# Mutating an antibody Fv against a PadR family regulator

An arginine set among glutamates marks the largely acidic site studied here, on a PadR family transcriptional regulator from *Halomarina oriensis*. The binder is an antibody Fv. All structures and binding effects described, however plausible, are computed rather than measured.

Target sequence: MNQLTGFQRDLLWTVADIQPAIGQEIKRELEEEGYEVVTHGRFYPNMDELVSAGLVEKHVQVPDLRTNTYTLTDEGHRVLEERKRWEADRANPPAQVTAD

Starting design: VH: EVQLQESGPSLVKPSQTLSLTCSVTGDSVTSRRWSWIRKFPGNKLEYMGYIKSIKGTNYHPSLKSRISITRDTSKNQYYLQLNSVTTEDTATYYCASYPLDVWGAGTTVTVSS VL: DIVLTQSPATLSVTPGDSVSLSCRASQSVNILLHWYQQKSHESPRLLIKYIMNLESGIPSRFSGSGSGTDFTLSINSVETEDFGMYFCQQSEESIFTFGGGTKLEIK

Backbone model:
Amino acid sequence: MNQLTGFQRDLLWTVADIQPAIGQEIKRELEEEGYEVVTHGRFYPNMDELVSAGLVEKHVQVPDLRTNTYTLTDEGHRVLEERKRWEADRANPPAQVTAD
Amino acid sequence: EVQLQESGPSLVKPSQTLSLTCSVTGDSVTSRRWSWIRKFPGNKLEYMGYIKSIKGTNYHPSLKSRISITRDTSKNQYYLQLNSVTTEDTATYYCASYPLDVWGAGTTVTVSS
Amino acid sequence: DIVLTQSPATLSVTPGDSVSLSCRASQSVNILLHWYQQKSHESPRLLIKYIMNLESGIPSRFSGSGSGTDFTLSINSVETEDFGMYFCQQSEESIFTFGGGTKLEIK
């Protein structure tokens, strides 16, 4: 079972929102949403774990390696949809019927 | 293959609300962020704001008190609402994807008595 | 707001000339600097992302260079179809800003 940290889940949601995106754009988004500073030492190892887990795909872009883009895989989409349903169930208790 | 088309009035009176529609084809209005941009007479471009793929918006600080960006997933459209317009809001308005790789054709809106 | 200053405001050239357009940022935008072309009666067209990455379908006579705060769009051997407005845009912040533009016109 893939266990995501809160930071890794925030990364995954951010990729989903702004993909295709480079690491600097993803860091910018996290910082604008409340993270004070997202360092290279925090960002890249956690993103590499998401890539290794098959949730994110890294695309090499030329001519500059800083322009490698990240996109969500099908499995990444599925993981986020499961999380979204889990959160919706908590926000809308069984006494209220919602269309999903 | 993604196409964007703006629609709405070409003339709006001062103090009224400007309302524009962007119709999206070839992609979903919920699949990515979507933008509004305007070009003033004199070729100055201003990024007005965006609506996120899931939930939330962000706006240019100078517009924050009078702008709203919303969407209707059933019609695959998103909208600009700009309240309390003045002649300084006269511009060509564009919808565009985020990060601005696809643009609509633009619609010119004149704010005049 | 990050201010992007483009120079010159107007550049008059003969087809076949090579030109450079300048964009300077009020603070570092890292590599998050992009270039657009807008011809008369058209919407803007993305030319270059991340300083130097040409978009698909853009002729190789276009190139970008620079770093941090100082950026250049170069056109090698201007063709008649290249006349129009050129804008730089930063994405260092999620609310983008544009330069004031350079008009490329026939001499």

Numbering is sequential along each chain and follows no antibody scheme. Each round mutates the current lead, initially the starting design.

## Round 1: light-chain Ser94→Glu

Light-chain Ser94, in CDR-L3, hydrogen-bonds to target Glu32 through both backbone and side chain. Introducing Ser94→Glu sharply decreases predicted affinity, and the mutation is dropped. Both bonds disappear, and the new carboxylate lies near target Glu29 and Glu32, which probably repel it.

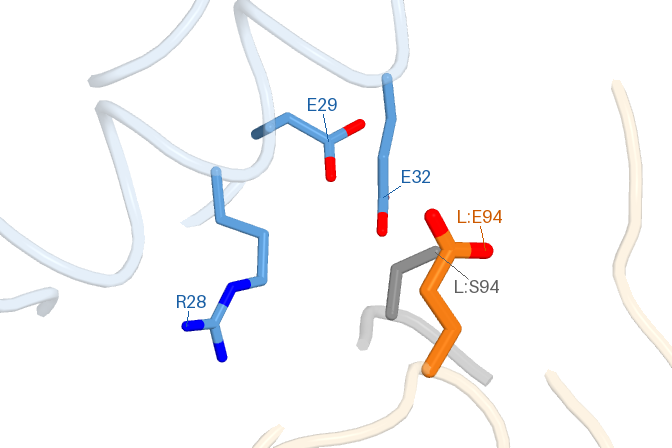
Light-chain Ser94→Glu, with the old side chain in gray, the new one in orange, and target Arg28, Glu29 and Glu32 in blue. The close-ups each come from a single predicted structure, whose polar contacts are dashed; some don't hold up in repeat predictions, and the text doesn't count them.

## Round 2: heavy-chain Asn58→His / light-chain Met52→Tyr

Heavy-chain Asn58 (CDR-H2) grazes target Glu32, while light-chain Met52 (CDR-L2) rests against target Pro63. The pair's computed effect on binding is detrimental, so neither is kept. His58 finds no stable partner, Tyr52 lies against target Asp64 instead, and light-chain Ser94 loses its backbone hydrogen bond. Either mutation could be responsible.

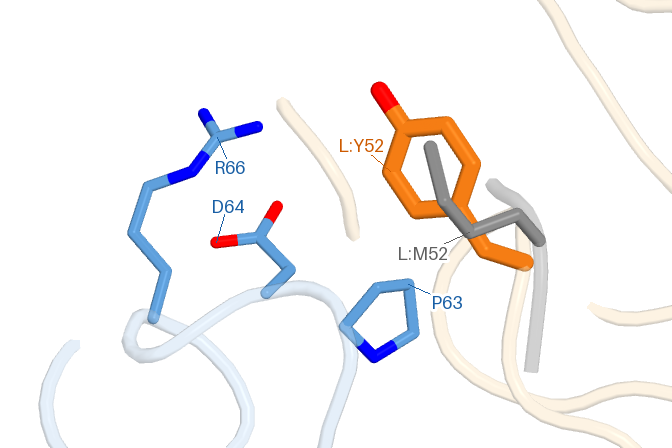
Light-chain Met52→Tyr with target Pro63, Asp64 and Arg66.

## Round 3: heavy-chain Arg32→Tyr / Tyr50→Asp

Heavy-chain Arg32 (CDR-H1) brushes target Asp17, and heavy-chain Tyr50 (CDR-H2) skirts target Glu29 and Glu32. Together, the mutations are predicted to strongly disfavor complex formation and are discarded. Tyr32 makes only glancing contacts, Asp50 makes no lasting ones, and heavy-chain Arg33 leaves target Ile18. Removing a positive charge and adding a negative one plausibly suits this acidic surface poorly.

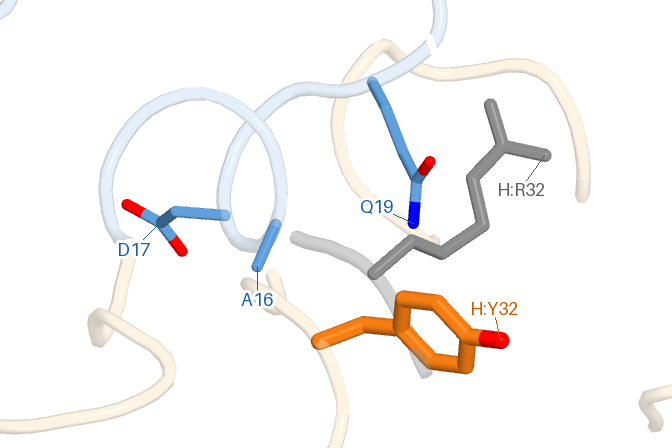
Heavy-chain Arg32→Tyr with target Ala16, Asp17 and Gln19.

## Round 4: heavy-chain Ser53→Phe

Heavy-chain Ser53, in CDR-H2, hydrogen-bonds to target Asp17 through its backbone and hydroxyl. With Ser53→Phe applied, binding is expected to be roughly maintained, and the current lead stands. Phenylalanine keeps the backbone bond and covers target Trp13, Ala16 and Asp17, so added packing may offset the lost hydroxyl.

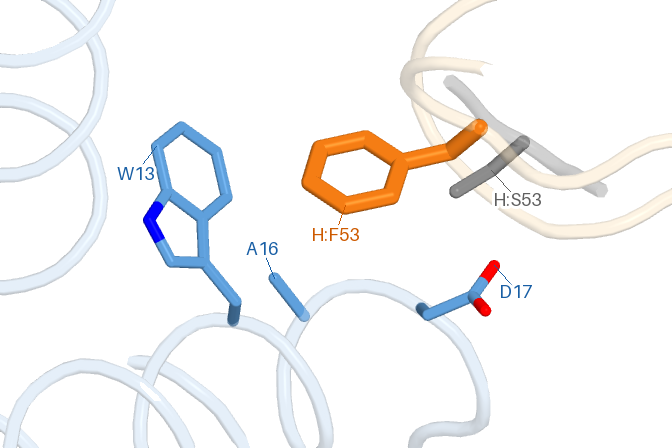
Heavy-chain Ser53→Phe with target Trp13, Ala16 and Asp17.

## Round 5: light-chain Met52→Ser / Ser94→Glu

Light-chain Met52 contacts target Pro63, and light-chain Ser94 hydrogen-bonds to target Glu32. As modelled, these mutations make the Fv bind far worse, and both are set aside. Ser52 has no steady contact, while Glu94 presses against target Glu32, close to Glu29. Since Ser94→Glu alone fares similarly, repulsion and lost hydrogen bonds probably suffice as an explanation.

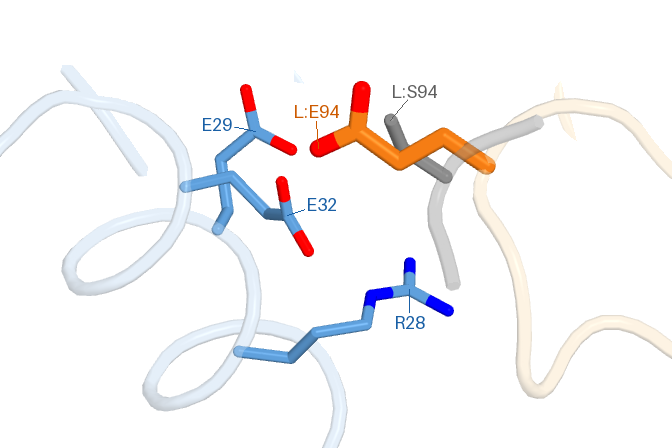
Light-chain Ser94→Glu with target Arg28, Glu29 and Glu32.

## Round 6: light-chain Asn53→Glu

Light-chain Asn53, in CDR-L2, hydrogen-bonds to Thr67 in a target loop. When introduced, Asn53→Glu has essentially no effect on predicted binding and is not retained. Glutamate preserves the bond, and its charge is perhaps tolerated because its partner is a neutral hydroxyl.

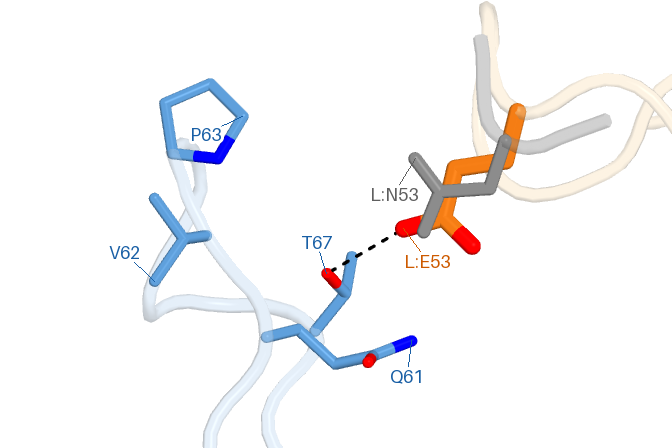
Light-chain Asn53→Glu with target Gln61, Val62, Pro63 and Thr67.

## Round 7: light-chain Glu93→Leu

Light-chain Glu93, in CDR-L3, scarcely reaches target Arg28 and Glu32. Introducing Glu93→Leu leaves computed affinity about the same, and the current lead is unchanged. Leucine stays equally peripheral, suggesting that this side chain contributes little.

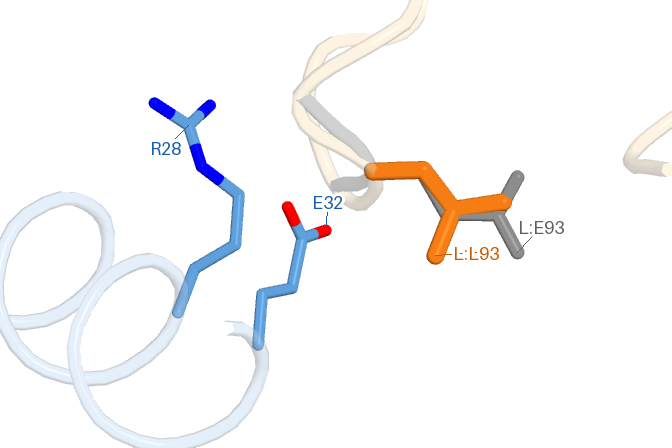
Light-chain Glu93→Leu with target Arg28 and Glu32.

## Round 8: heavy-chain Arg33→Asn / light-chain Ser91→Thr

Heavy-chain Arg33 (CDR-H1) forms salt bridges with target Asp17 and Glu29 and leans on Ile18. The backbone of light-chain Ser91 (CDR-L3) hydrogen-bonds to target Arg28. The pair's predicted effect on binding is severely detrimental, and it is rejected. Thr91 preserves its bond, whereas Asn33 still contacts Asp17 but loses both bridges and the Ile18 contact. Losing the arginine is the likelier cause, although neither mutation is tested alone.

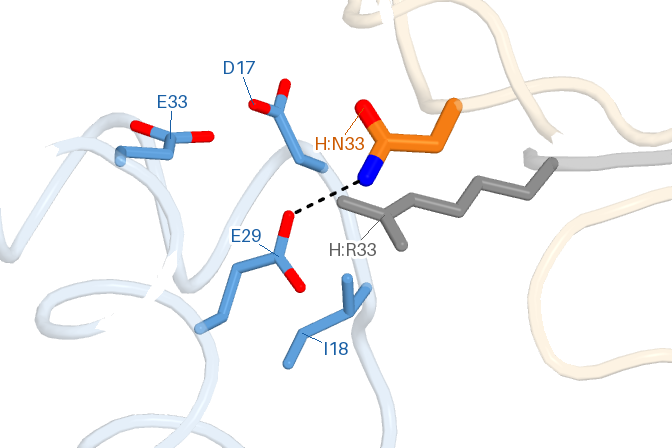
Heavy-chain Arg33→Asn with target Asp17, Ile18, Glu29 and Glu33.

## Round 9: light-chain Leu32→His

Light-chain Leu32, in CDR-L1, sits against target Ile22 and Glu25. Leu32→His is predicted to disfavor complex formation, so leucine stays. Histidine only skims target Ile22 and Gln24, the Fv shifts on the target, and heavy-chain Arg33 loses its bridge to target Asp17. A polar ring seems a poor substitute for aliphatic packing here.

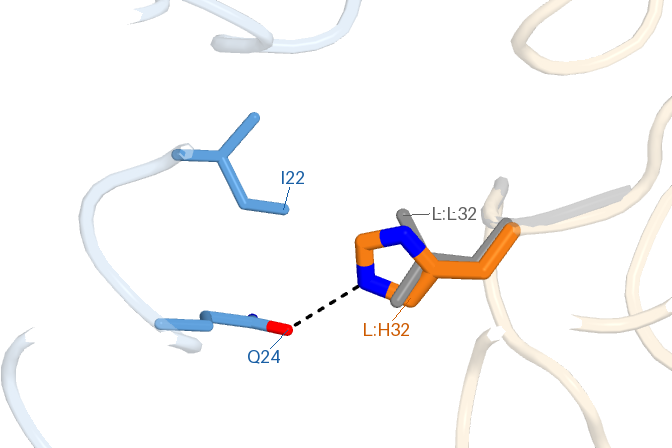
Light-chain Leu32→His with target Ile22 and Gln24, the old binder superimposed on the new pose.

## Round 10: heavy-chain Lys52→Ser

Heavy-chain Lys52, in CDR-H2, lies against target Asp17 and forms a salt bridge with target Glu33. With Lys52→Ser applied, modelled binding is enhanced, and this variant becomes the current lead. Serine gives up the bridge and hydrogen-bonds to Asp17. Elsewhere some contacts lapse, but heavy-chain Arg32 bonds to the backbone of target Gln19, heavy-chain Tyr98 meets target Ile18, and light-chain Ser91 bonds to target Glu25. A short hydrogen-bond donor may fit beside Asp17 better than a long, flexible lysine, despite the latter's complementary charge.

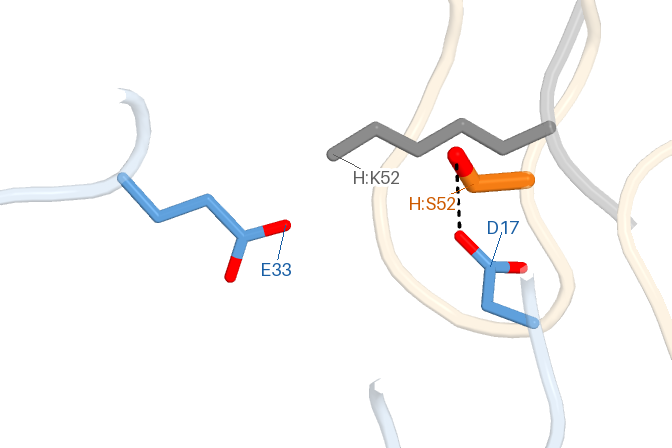
Heavy-chain Lys52→Ser with target Asp17 and Glu33.

## Round 11: heavy-chain Asp101→Asn / light-chain Asn30→Asp

Heavy-chain Asp101 (CDR-H3) grazes target Pro20, and light-chain Asn30 (CDR-L1) hydrogen-bonds to target Gln24. The mutations are predicted to make the Fv bind better, and both join Lys52→Ser in the current lead. Asp30 keeps the Gln24 bond and adds a salt bridge to target Arg66, while Asn101 has no lasting contact. The bridge is a plausible cause, but removing the heavy-chain charge may also help.

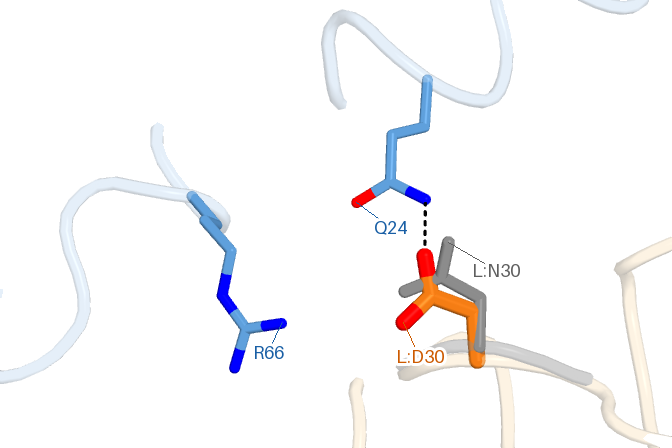
Light-chain Asn30→Asp with target Gln24 and Arg66.

## Round 12: heavy-chain Ser31→Trp / light-chain Lys49→Tyr

Heavy-chain Ser31 (CDR-H1) lightly touches target Ala16 and His77, and light-chain Lys49, a framework residue, brushes target Pro20. When introduced together, the mutations impair predicted binding and are abandoned. Trp31 spreads across target Trp13, His77, Leu80, Glu81 and Lys84, Tyr49 just reaches target Gln61, and light-chain Asn53 loses its bond to target Thr67. The added packing apparently fails to offset other costs, which cannot be assigned to either mutation.

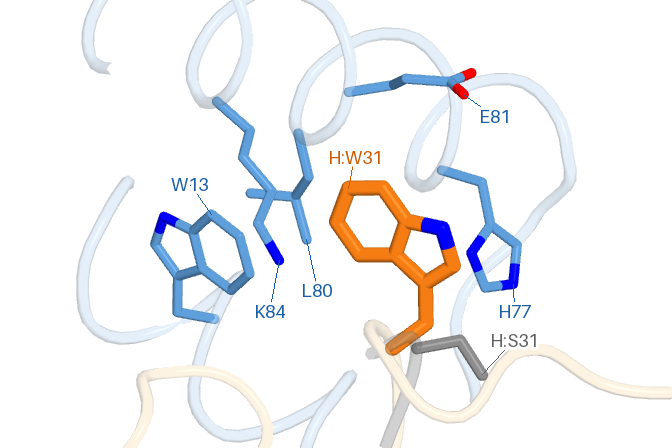
Heavy-chain Ser31→Trp with target Trp13, His77, Leu80, Glu81 and Lys84.

## Round 13: light-chain Leu32→Arg / Asn53→His

Light-chain Leu32 contacts target Ile22 and Glu25, while light-chain Asn53 bonds to target Thr67. Introducing both mutations greatly decreases computed affinity, and neither is kept. His53 retains the bond. Arg32 retains the packing but approaches target Arg28, and the hydrogen bonds of heavy-chain Ser52 and light-chain Asp30 are lost. Repulsion between the arginines may contribute, and round 9 also suggests that position 32 prefers a nonpolar residue.

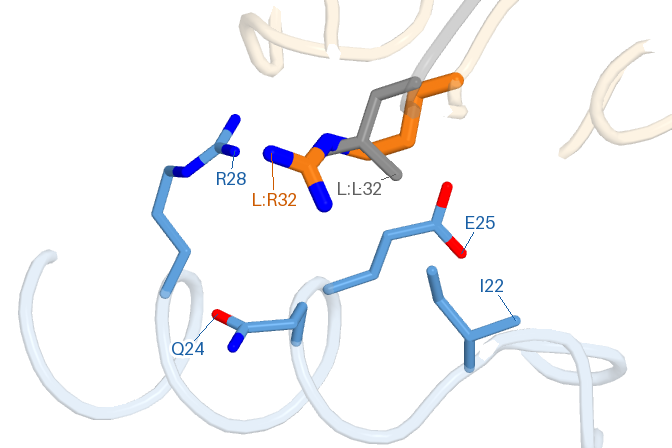
Light-chain Leu32→Arg with target Ile22, Gln24, Glu25 and Arg28.

## Round 14: heavy-chain Tyr98→Trp

Heavy-chain Tyr98, in CDR-H3, rests on target Ile18. The modelled effect of Tyr98→Trp on binding is detrimental, so tyrosine remains. Tryptophan still meets Ile18, but heavy-chain Arg32 and light-chain Leu32 lose their packing against target Gln19 and Ile22, respectively. The larger ring may unsettle its surroundings.

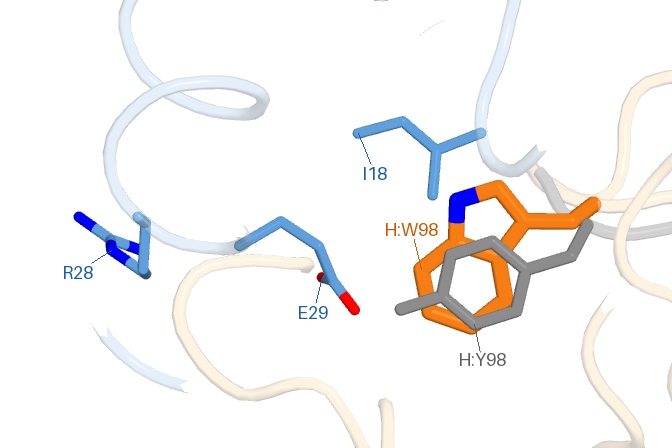
Heavy-chain Tyr98→Trp with target Ile18, Arg28 and Glu29.

## Round 15: light-chain Glu93→Gln

Light-chain Glu93 still only brushes target Arg28 and Glu32. Glu93→Gln is expected to leave complex formation largely unaffected and is not adopted. Its backbone gains a hydrogen bond to Arg28 without evident benefit, and the side chain again seems to matter little.

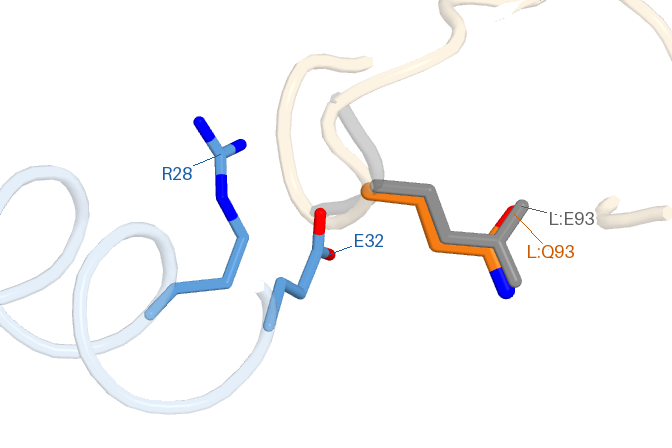
Light-chain Glu93→Gln with target Arg28 and Glu32.

## The resulting design and the target's preferences

The best design combines heavy-chain Lys52→Ser / Asp101→Asn with light-chain Asn30→Asp. It is predicted to bind far better than the starting design, through a confidently modelled interface.

Final design: VH: EVQLQESGPSLVKPSQTLSLTCSVTGDSVTSRRWSWIRKFPGNKLEYMGYISSIKGTNYHPSLKSRISITRDTSKNQYYLQLNSVTTEDTATYYCASYPLNVWGAGTTVTVSS VL: DIVLTQSPATLSVTPGDSVSLSCRASQSVDILLHWYQQKSHESPRLLIKYIMNLESGIPSRFSGSGSGTDFTLSINSVETEDFGMYFCQQSEESIFTFGGGTKLEIK

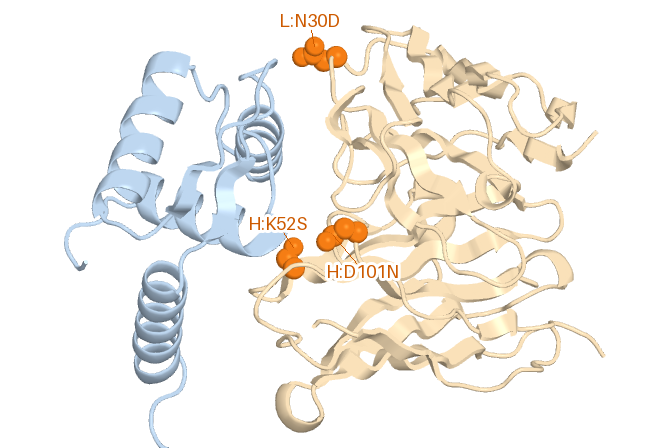
The final complex, with the target in pale blue, the binder in pale orange, and side chains that differ from the start as orange spheres.

In the heavy chain, the predictions favor an arginine at 33 to bridge target Asp17 and Glu29, a small hydrogen-bond donor at 52 for Asp17, and tyrosine over tryptophan at 98 against target Ile18. In the light chain, they favor leucine at 32 against target Ile22, serine at 94 beside target Glu32, and probably aspartate at 30 facing target Arg66. Heavy-chain Ile54 on target Trp13 and light-chain Tyr50 on target Ile22, Glu25 and Thr67 also form part of the interface, though neither is varied. Heavy-chain position 53 and light-chain positions 53 and 93 tolerate the single mutations tried.

The predictions argue against placing an acid near target Glu29 and Glu32, putting histidine or probably arginine at light-chain 32, and adding bulk merely to enlarge the contact surface. They appear to reward matching each side chain to its immediate partners more than matching the site's overall charge.